We started from a nanobody modelled against a helical, largely acidic patch on a YCII-related domain-containing protein from Actinomycetes.

The target sequence was: MLLLAAKKPFDSIEVGNLKFVICVIDTESGTGNAEEMAAINEFNDELRSKSQLVMAEGIQSPSKSILIDNRAGMGLFQDGPLHQLVEYVSGFWIVEIQSLQEAREIAAQASLACNRRVELRPLF

The starting nanobody was: QVQLQESGGGLVQAGGSLRLSCAVSGITVSTASVYWYRQAPGKQRELVAIILKSGSLTYADSAKGRFTISRDNTKNTVYLQMDNLKPEDTAVYYCNARKRINVYWGQGTQVTVSS

A model of the two together, with the target as the first chain:
């Protein structure tokens, strides 16, 4: 617990080393059309040209997930997601940006490119 | 103030050609990605062609081989050359520019193809 919560001292905060995940919020599958693909490819290329793209991946339907709980050797394997929700994460970007303000702008560009809502979450 | 103005539409006989223009003011066109859409009466708006700011091109299946999108940076204008026009190409044609988080639309130009 404490090792995961360790913080850098205030005077050692690194500039240009903020990481965020941008989660794609979806309610339906199978909507990747040529317009969206072109916009996403351009957005990704722009991130790469600035060394801002750490990774990006699509995530399959929650119906293909497996819930696993092996705390204390319980051995629980259960098909499907933890919760049955209308909205789910269908993909993500991990980006490295110098400020929260810029990250907000980049997330807005991501939302436009993929034509979906996104959730911007800071990483440690 | 960003403005997009389409022109070049009109009435043309089947098999004919038209060149649509999307004149852009308020931004430099080479810094934006420009999309052409069309919407026929009673139909949903559909993509026709894209020119990305990188210069990469994309065409809808209905446009491939007949339509050509291009950009003239000195005139700050994007064109859609439409050849071998068919009655089913009849629609209002719209240009759309995207720069960063901003999306801009023109008002559209009517294209009517008679048999």
């Amino acid at each position: 617990m404490l090792l995961l919560a360790a913080k850098k001292p205030f005077d050692s905060i690194e500039v240009g080393n903020l990481k965020f995940v941008i989660c794609v919020i979806d309610t339906e599958s199978g909507t990747g059309n040529a317009e969206e693909m072109a916009a996403i490819n351009e957005f990704n290329d722009e991130l790469r040209s600035k060394s801002q793209l750490v990774m990006a991946e699509g995530i399959q339907s929650p119906s293909k997930s497996i819930l696993i709980d092996n705390r204390a050797g319980m051995g629980l394997f259960q098909d499907g997601p933890l919760h049955q929700l209308v909205e789910y994460v269908s993909g993500f970007w991990i980006v490295e940006i110098q400020s929260l303000q810029e990250a907000r702008e980049i997330a807005a560009q991501a939302s436009l490119a993929c034509n979906r809502r996104v959730e911007l979450r800071p990483l440690f | 103030q960003v403005q997009l103005q389409e022109s070049g539409g009109g009435l043309v006989q089947a098999g004919g050609s038209l060149r649509l223009s999307c004149a852009v003011s308020g931004i430099t066109v080479s810094t934006a990605s420009v999309y052409w859409y069309r919407q026929a009466p009673g139909k949903q708006r559909e993509l026709v062609a894209i020119i990305l700011k990188s210069g990469s091109l994309t065409y809808a299946d209905s446009a491939k081989g007949r339509f050509t999108i291009s950009r003239d940076n000195t005139k700050n204008t994007v064109y859609l050359q439409m050849d071998n026009l068919k009655p089913e190409d009849t629609a209002v044609y719209y240009c759309n520019a995207r720069k960063r988080i901003n999306v801009y639309w023109g008002q559209g130009t009517q294209v009517t193809v008679s048999s």

Every structure and binding effect here was predicted by computation, and none was measured in an experiment. Numbering runs sequentially along each chain and follows no antibody scheme.

The nanobody gathered Y35 from CDR1 and Y37 and L47 from its framework around target E35, with Y37 making a hydrogen bond. S33 in CDR1 and L52 and K53 in CDR2 met target E42, and K53 also formed a salt bridge to target E46. In CDR3, R98 paired with target E35, R100 sat near the like charge of target K50, and I101 and V103 covered target A108, Q109 and L112. All mutations were made in the nanobody, each mutant being built on and compared with the best design so far, the current lead.

The first mutant, I101H/V103Y, changed the CDR3 isoleucine lying against target A108 and Q109 and the valine against target L112. It was predicted to bind worse and was dropped. It could not be placed reliably on the target. Rings may have fitted this surface less well than aliphatic chains, though neither mutation could be blamed alone.

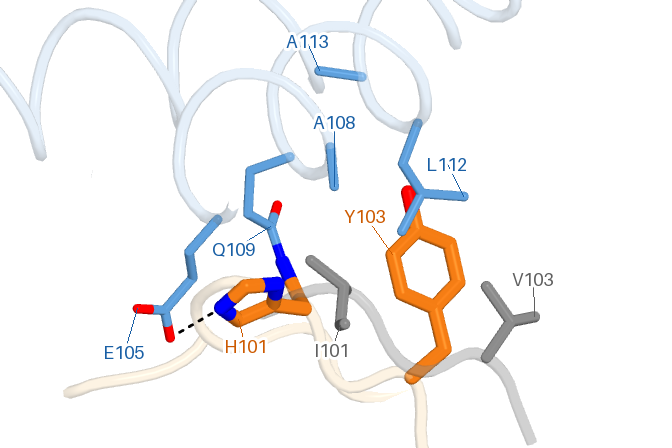
I101H/V103Y near target A108, Q109 and L112, with old side chains in gray, new ones in orange and target residues in blue. Here and below, any dashes link polar atoms that lie close in one sampled model; some don't hold up in repeat predictions, and the text doesn't count them.

I101M replaced only the isoleucine over target A108 and Q109. Computed binding went up, and this became the current lead. The methionine rested against target E105 and A108, so its longer, unbranched chain probably followed the helix surface more easily.

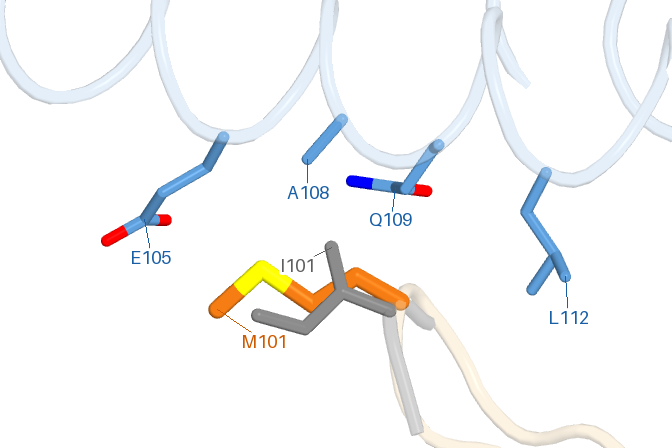
I101M beside target E105, A108, Q109 and L112.

In CDR2, L52Q/T58V changed a leucine that now lay against target A38 and E42 and a threonine that only grazed A38. The pair was expected to help, and both were carried forward. Q52 stayed against target E42 and added a hydrogen bond to the backbone of A38, while V58 made fuller contact with that alanine. The gain could have come from the polar bond, the nonpolar contact or both.

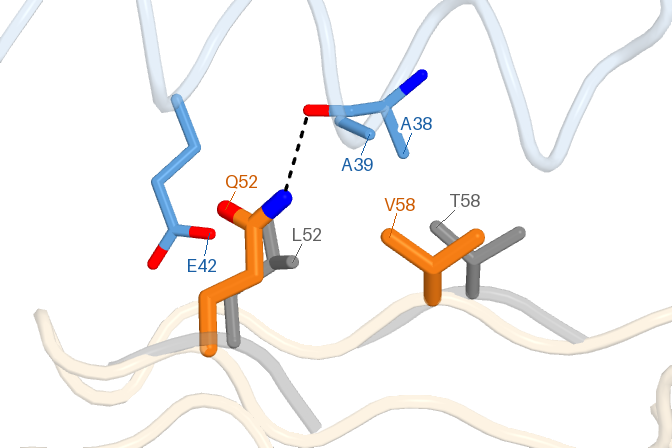
L52Q/T58V with target A38, A39 and E42.

S54K/R98K altered a CDR2 serine at the fringe of target E42 and the CDR3 arginine that bridged to target E35 and leaned on L112. This mutant was predicted to bind better and became the current lead. K54 still hardly reached target E42, K98 kept target L112 but lost the salt bridge, and binder R100 lost a contact with target Q109. Those contacts did not explain the gain, although extra positive charge near an acidic surface may have contributed.

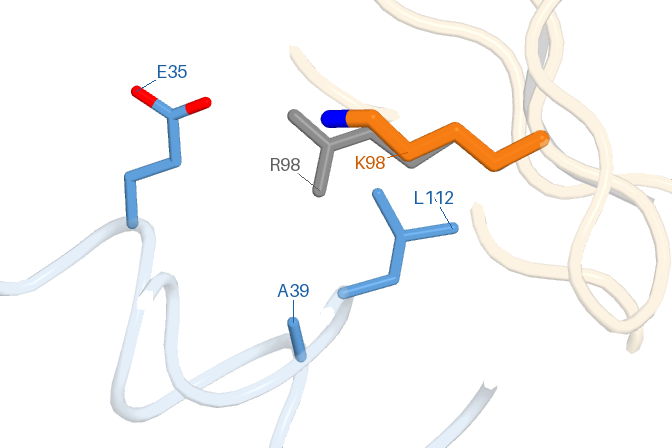
R98K with target E35, A39 and L112.

R100Y removed a CDR3 arginine that, in the current lead, formed a salt bridge with target E105. Computed binding stayed about level, so the arginine remained. The tyrosine hydrogen-bonded to target E105 and lay against both E105 and Q109, perhaps making up for the lost charge pair.

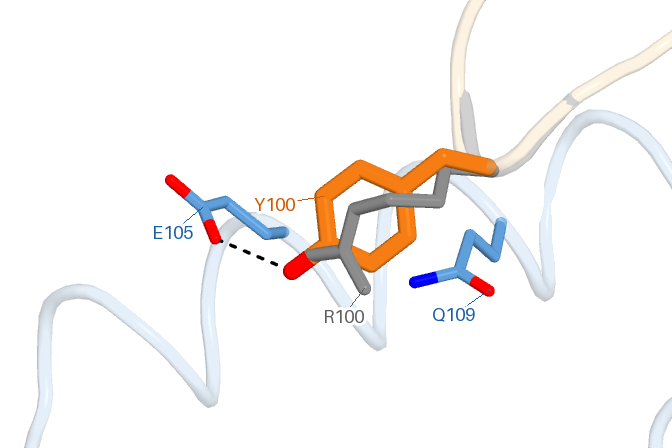
R100Y beside target E105 and Q109.

K99A/R100Y again replaced the partner of target E105, along with a neighbouring lysine that had no lasting hold on the target. The mutant was predicted to bind about as well as the current lead and was not adopted. Y100 made the same contacts as before, and A99 made no steady ones, suggesting that the lysine had contributed little.

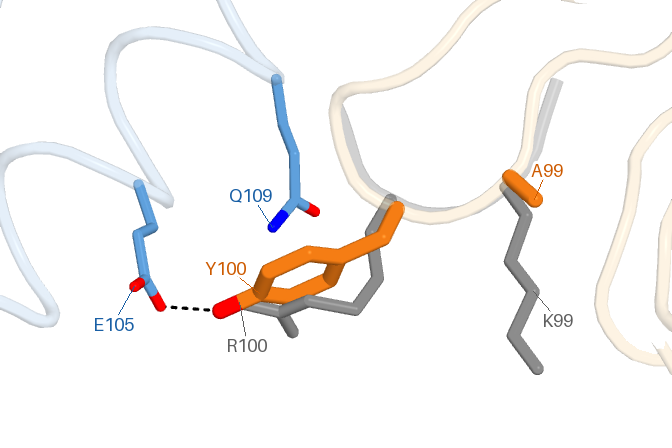
K99A/R100Y with target E105 and Q109.

N102H changed a CDR3 asparagine that just brushed target L112. It was expected neither to help nor to hurt, and the current lead stood. Histidine made equally faint contact, as might be expected at the rim of an interface.

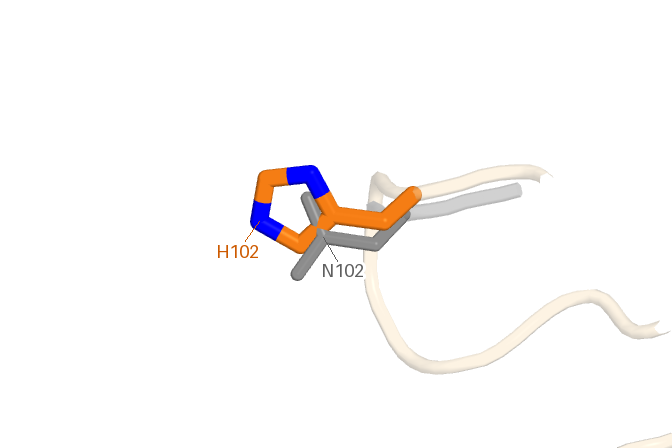
N102H, with no target residue near enough to be drawn.

Back in CDR2, I50F replaced an isoleucine in light contact with target E35 and A38. Computed binding fell sharply, and I50 stayed. The phenylalanine actually made fuller contact with both residues, so contact alone was a poor guide. The rigid ring may have crowded the helix or kept water from the charge of target E35.

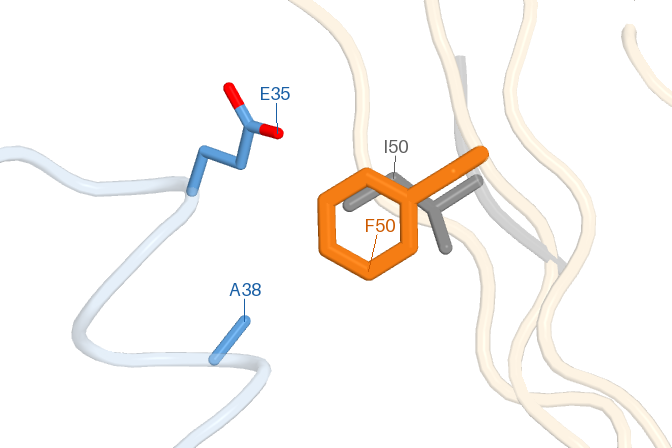
I50F next to target E35 and A38.

R100Y/N102H combined the mutations at the arginine paired with target E105 and the asparagine skimming target L112. Predicted binding was essentially unchanged, and neither was kept. Y100 again met target E105 and Q109, and H102 remained peripheral. Mutations that were neutral apart were also neutral together.

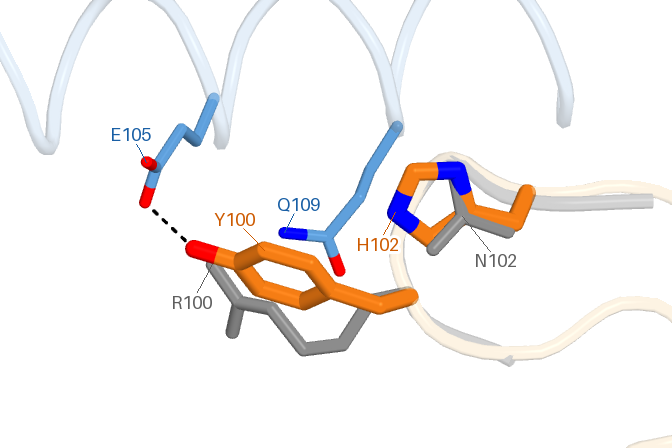
R100Y/N102H with target E105 and Q109.

K98F/V103Y put aromatic rings at CDR3 positions that both rested on target L112. The result was a far poorer predicted binder and was discarded. No dependable binding arrangement emerged. There may have been too little room for rings around that leucine, which would also fit the earlier mutant containing V103Y.

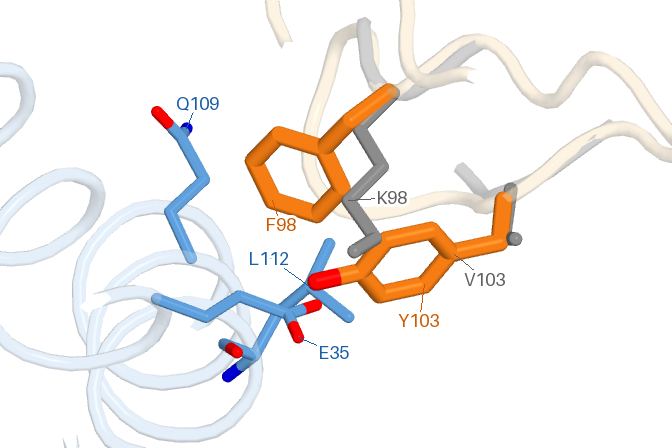
K98F/V103Y laid onto the earlier design's pose, near target E35, Q109 and L112.

Q52H exchanged the CDR2 glutamine that bonded to the backbone of target A38 and lay against E42. This mutant was predicted to bind much worse, so Q52 was retained. Its position on the target was uncertain. Histidine can form hydrogen bonds, but its stiff ring probably could not follow the path available to glutamine or leucine.

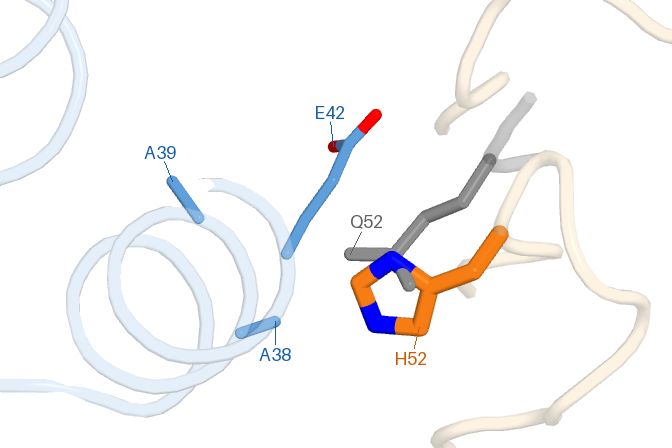
Q52H beside target A38, A39 and E42.

R100S shortened the CDR3 side chain that formed the salt bridge to target E105. Computed binding hardly moved, and the current lead was unchanged. Serine hydrogen-bonded to target Q109 instead. With arginine, tyrosine and serine faring alike, the salt bridge appeared to be replaceable.

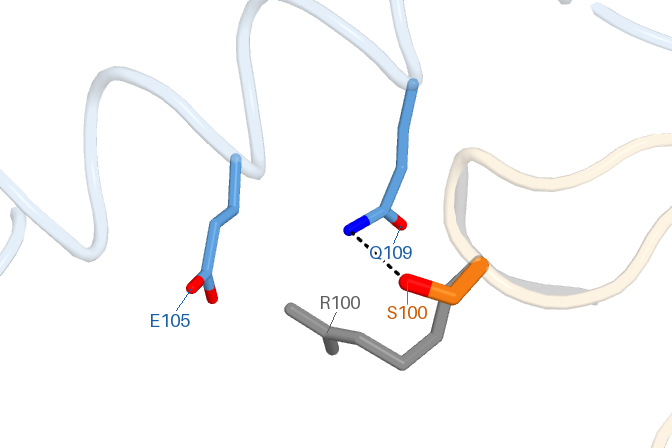
R100S near target E105 and Q109.

S33H/V103I enlarged both the CDR1 serine that hydrogen-bonded to target E42 and the CDR3 valine on target L112. It was expected to be a much weaker binder and was set aside. The modelled complex was too uncertain to show new contacts. Histidine may have overfilled a space suited to serine, but the isoleucine could also have been responsible.

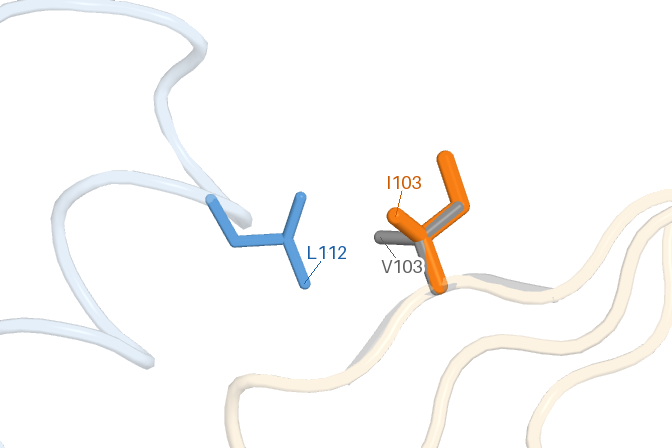
V103I laid onto the earlier design's pose, beside target L112.

I50W/Q52K changed the CDR2 isoleucine at the edge of target E35 and A38, together with the glutamine that engaged target A38 and E42. The pair was expected to hurt badly, and neither went forward. The nanobody found no convincing placement. Tryptophan may have repeated the trouble with phenylalanine, and lysine lacked glutamine's amide. Added positive charge was evidently no guarantee of a predicted gain.

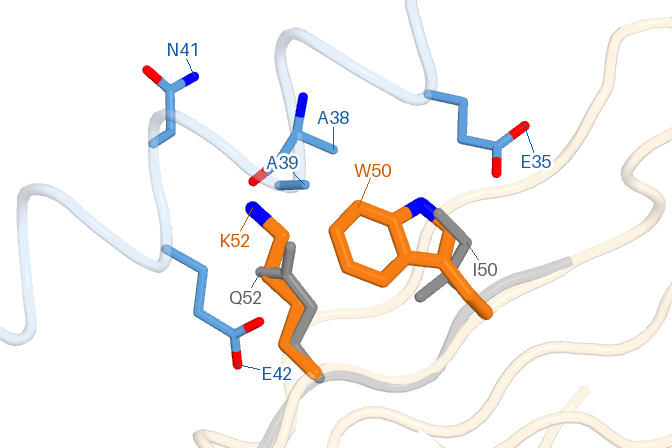
I50W/Q52K laid onto the earlier design's pose, with target E35, A38, N41 and E42.

K53Y replaced the CDR2 lysine that paired with target E46 while lying against E42 and making a backbone hydrogen bond there. Computed binding went down steeply, and the lysine stayed. Tyrosine preserved the contacts with target E42 and hydrogen-bonded to E46, and binder R100 regained its contact with target Q109. The likely cost was the charge, since a neutral hydroxyl cannot offset a glutamate as lysine does.

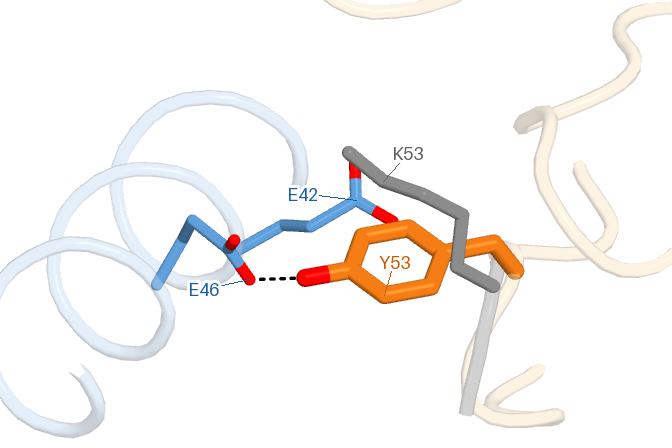
K53Y with target E42 and E46.

K98W changed only the CDR3 lysine resting on target L112. It gave a much poorer predicted binder and was not kept. The mutant had no well-defined position on the target. Arginine and lysine had both been accommodated here, so the ring's bulk, the loss of positive charge near target E35, or both may have mattered.

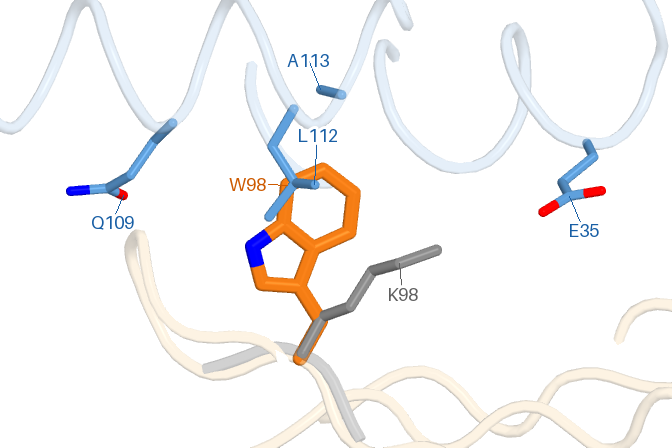
K98W laid onto the earlier design's pose, near target E35, Q109, L112 and A113.

Q52N/K53M shortened the CDR2 glutamine reaching the backbone of target A38 and removed the charge facing target E46. This mutant was predicted to bind far worse, leaving the current lead in place. No trustworthy contacts could be read from it. Asparagine may have fallen short of the backbone, and methionine could form no salt bridge, but their effects were not separated.

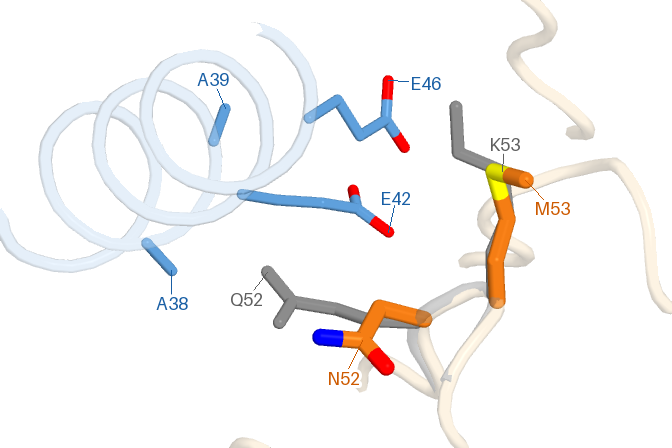
Q52N/K53M laid onto the earlier design's pose, with target A38, A39, E42 and E46.

The best design overall therefore carried L52Q/S54K/T58V/R98K/I101M. It was predicted to bind far better than the starting nanobody, with moderate confidence in its modelled interface.

Its sequence was: QVQLQESGGGLVQAGGSLRLSCAVSGITVSTASVYWYRQAPGKQRELVAIIQKKGSLVYADSAKGRFTISRDNTKNTVYLQMDNLKPEDTAVYYCNAKKRMNVYWGQGTQVTVSS

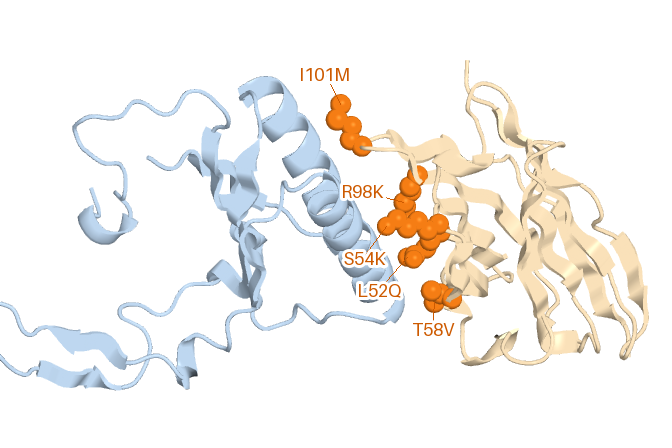
The whole final complex, with the target in pale blue, the binder in pale orange and the side chains that differ from the start as orange spheres.

So what did this target want from a binder? Along the target stretch from E35 to E46, the predictions favored a positive lysine at binder position 53, a glutamine at 52 able to reach the helix backbone, and modest aliphatic side chains at 50 and 58, although Q52 and V58 were only introduced together. Binder S33 supplied a small hydrogen-bonding group for target E42, while binder Y35, Y37 and L47 surrounded target E35 and were never varied.

Along the target stretch from E105 to L112, the predictions favored a flexible methionine at binder position 101, with lysine at 98 and a compact valine at 103. Binder positions 99, 100 and 102 tolerated the changes tried, and the separate value of K54 remained unknown. The things to avoid were losing the charge at binder position 53 and placing rings at 50, 52 or 98. Rings at 33, 101 and 103 were also suspect, though that evidence came only from paired mutations.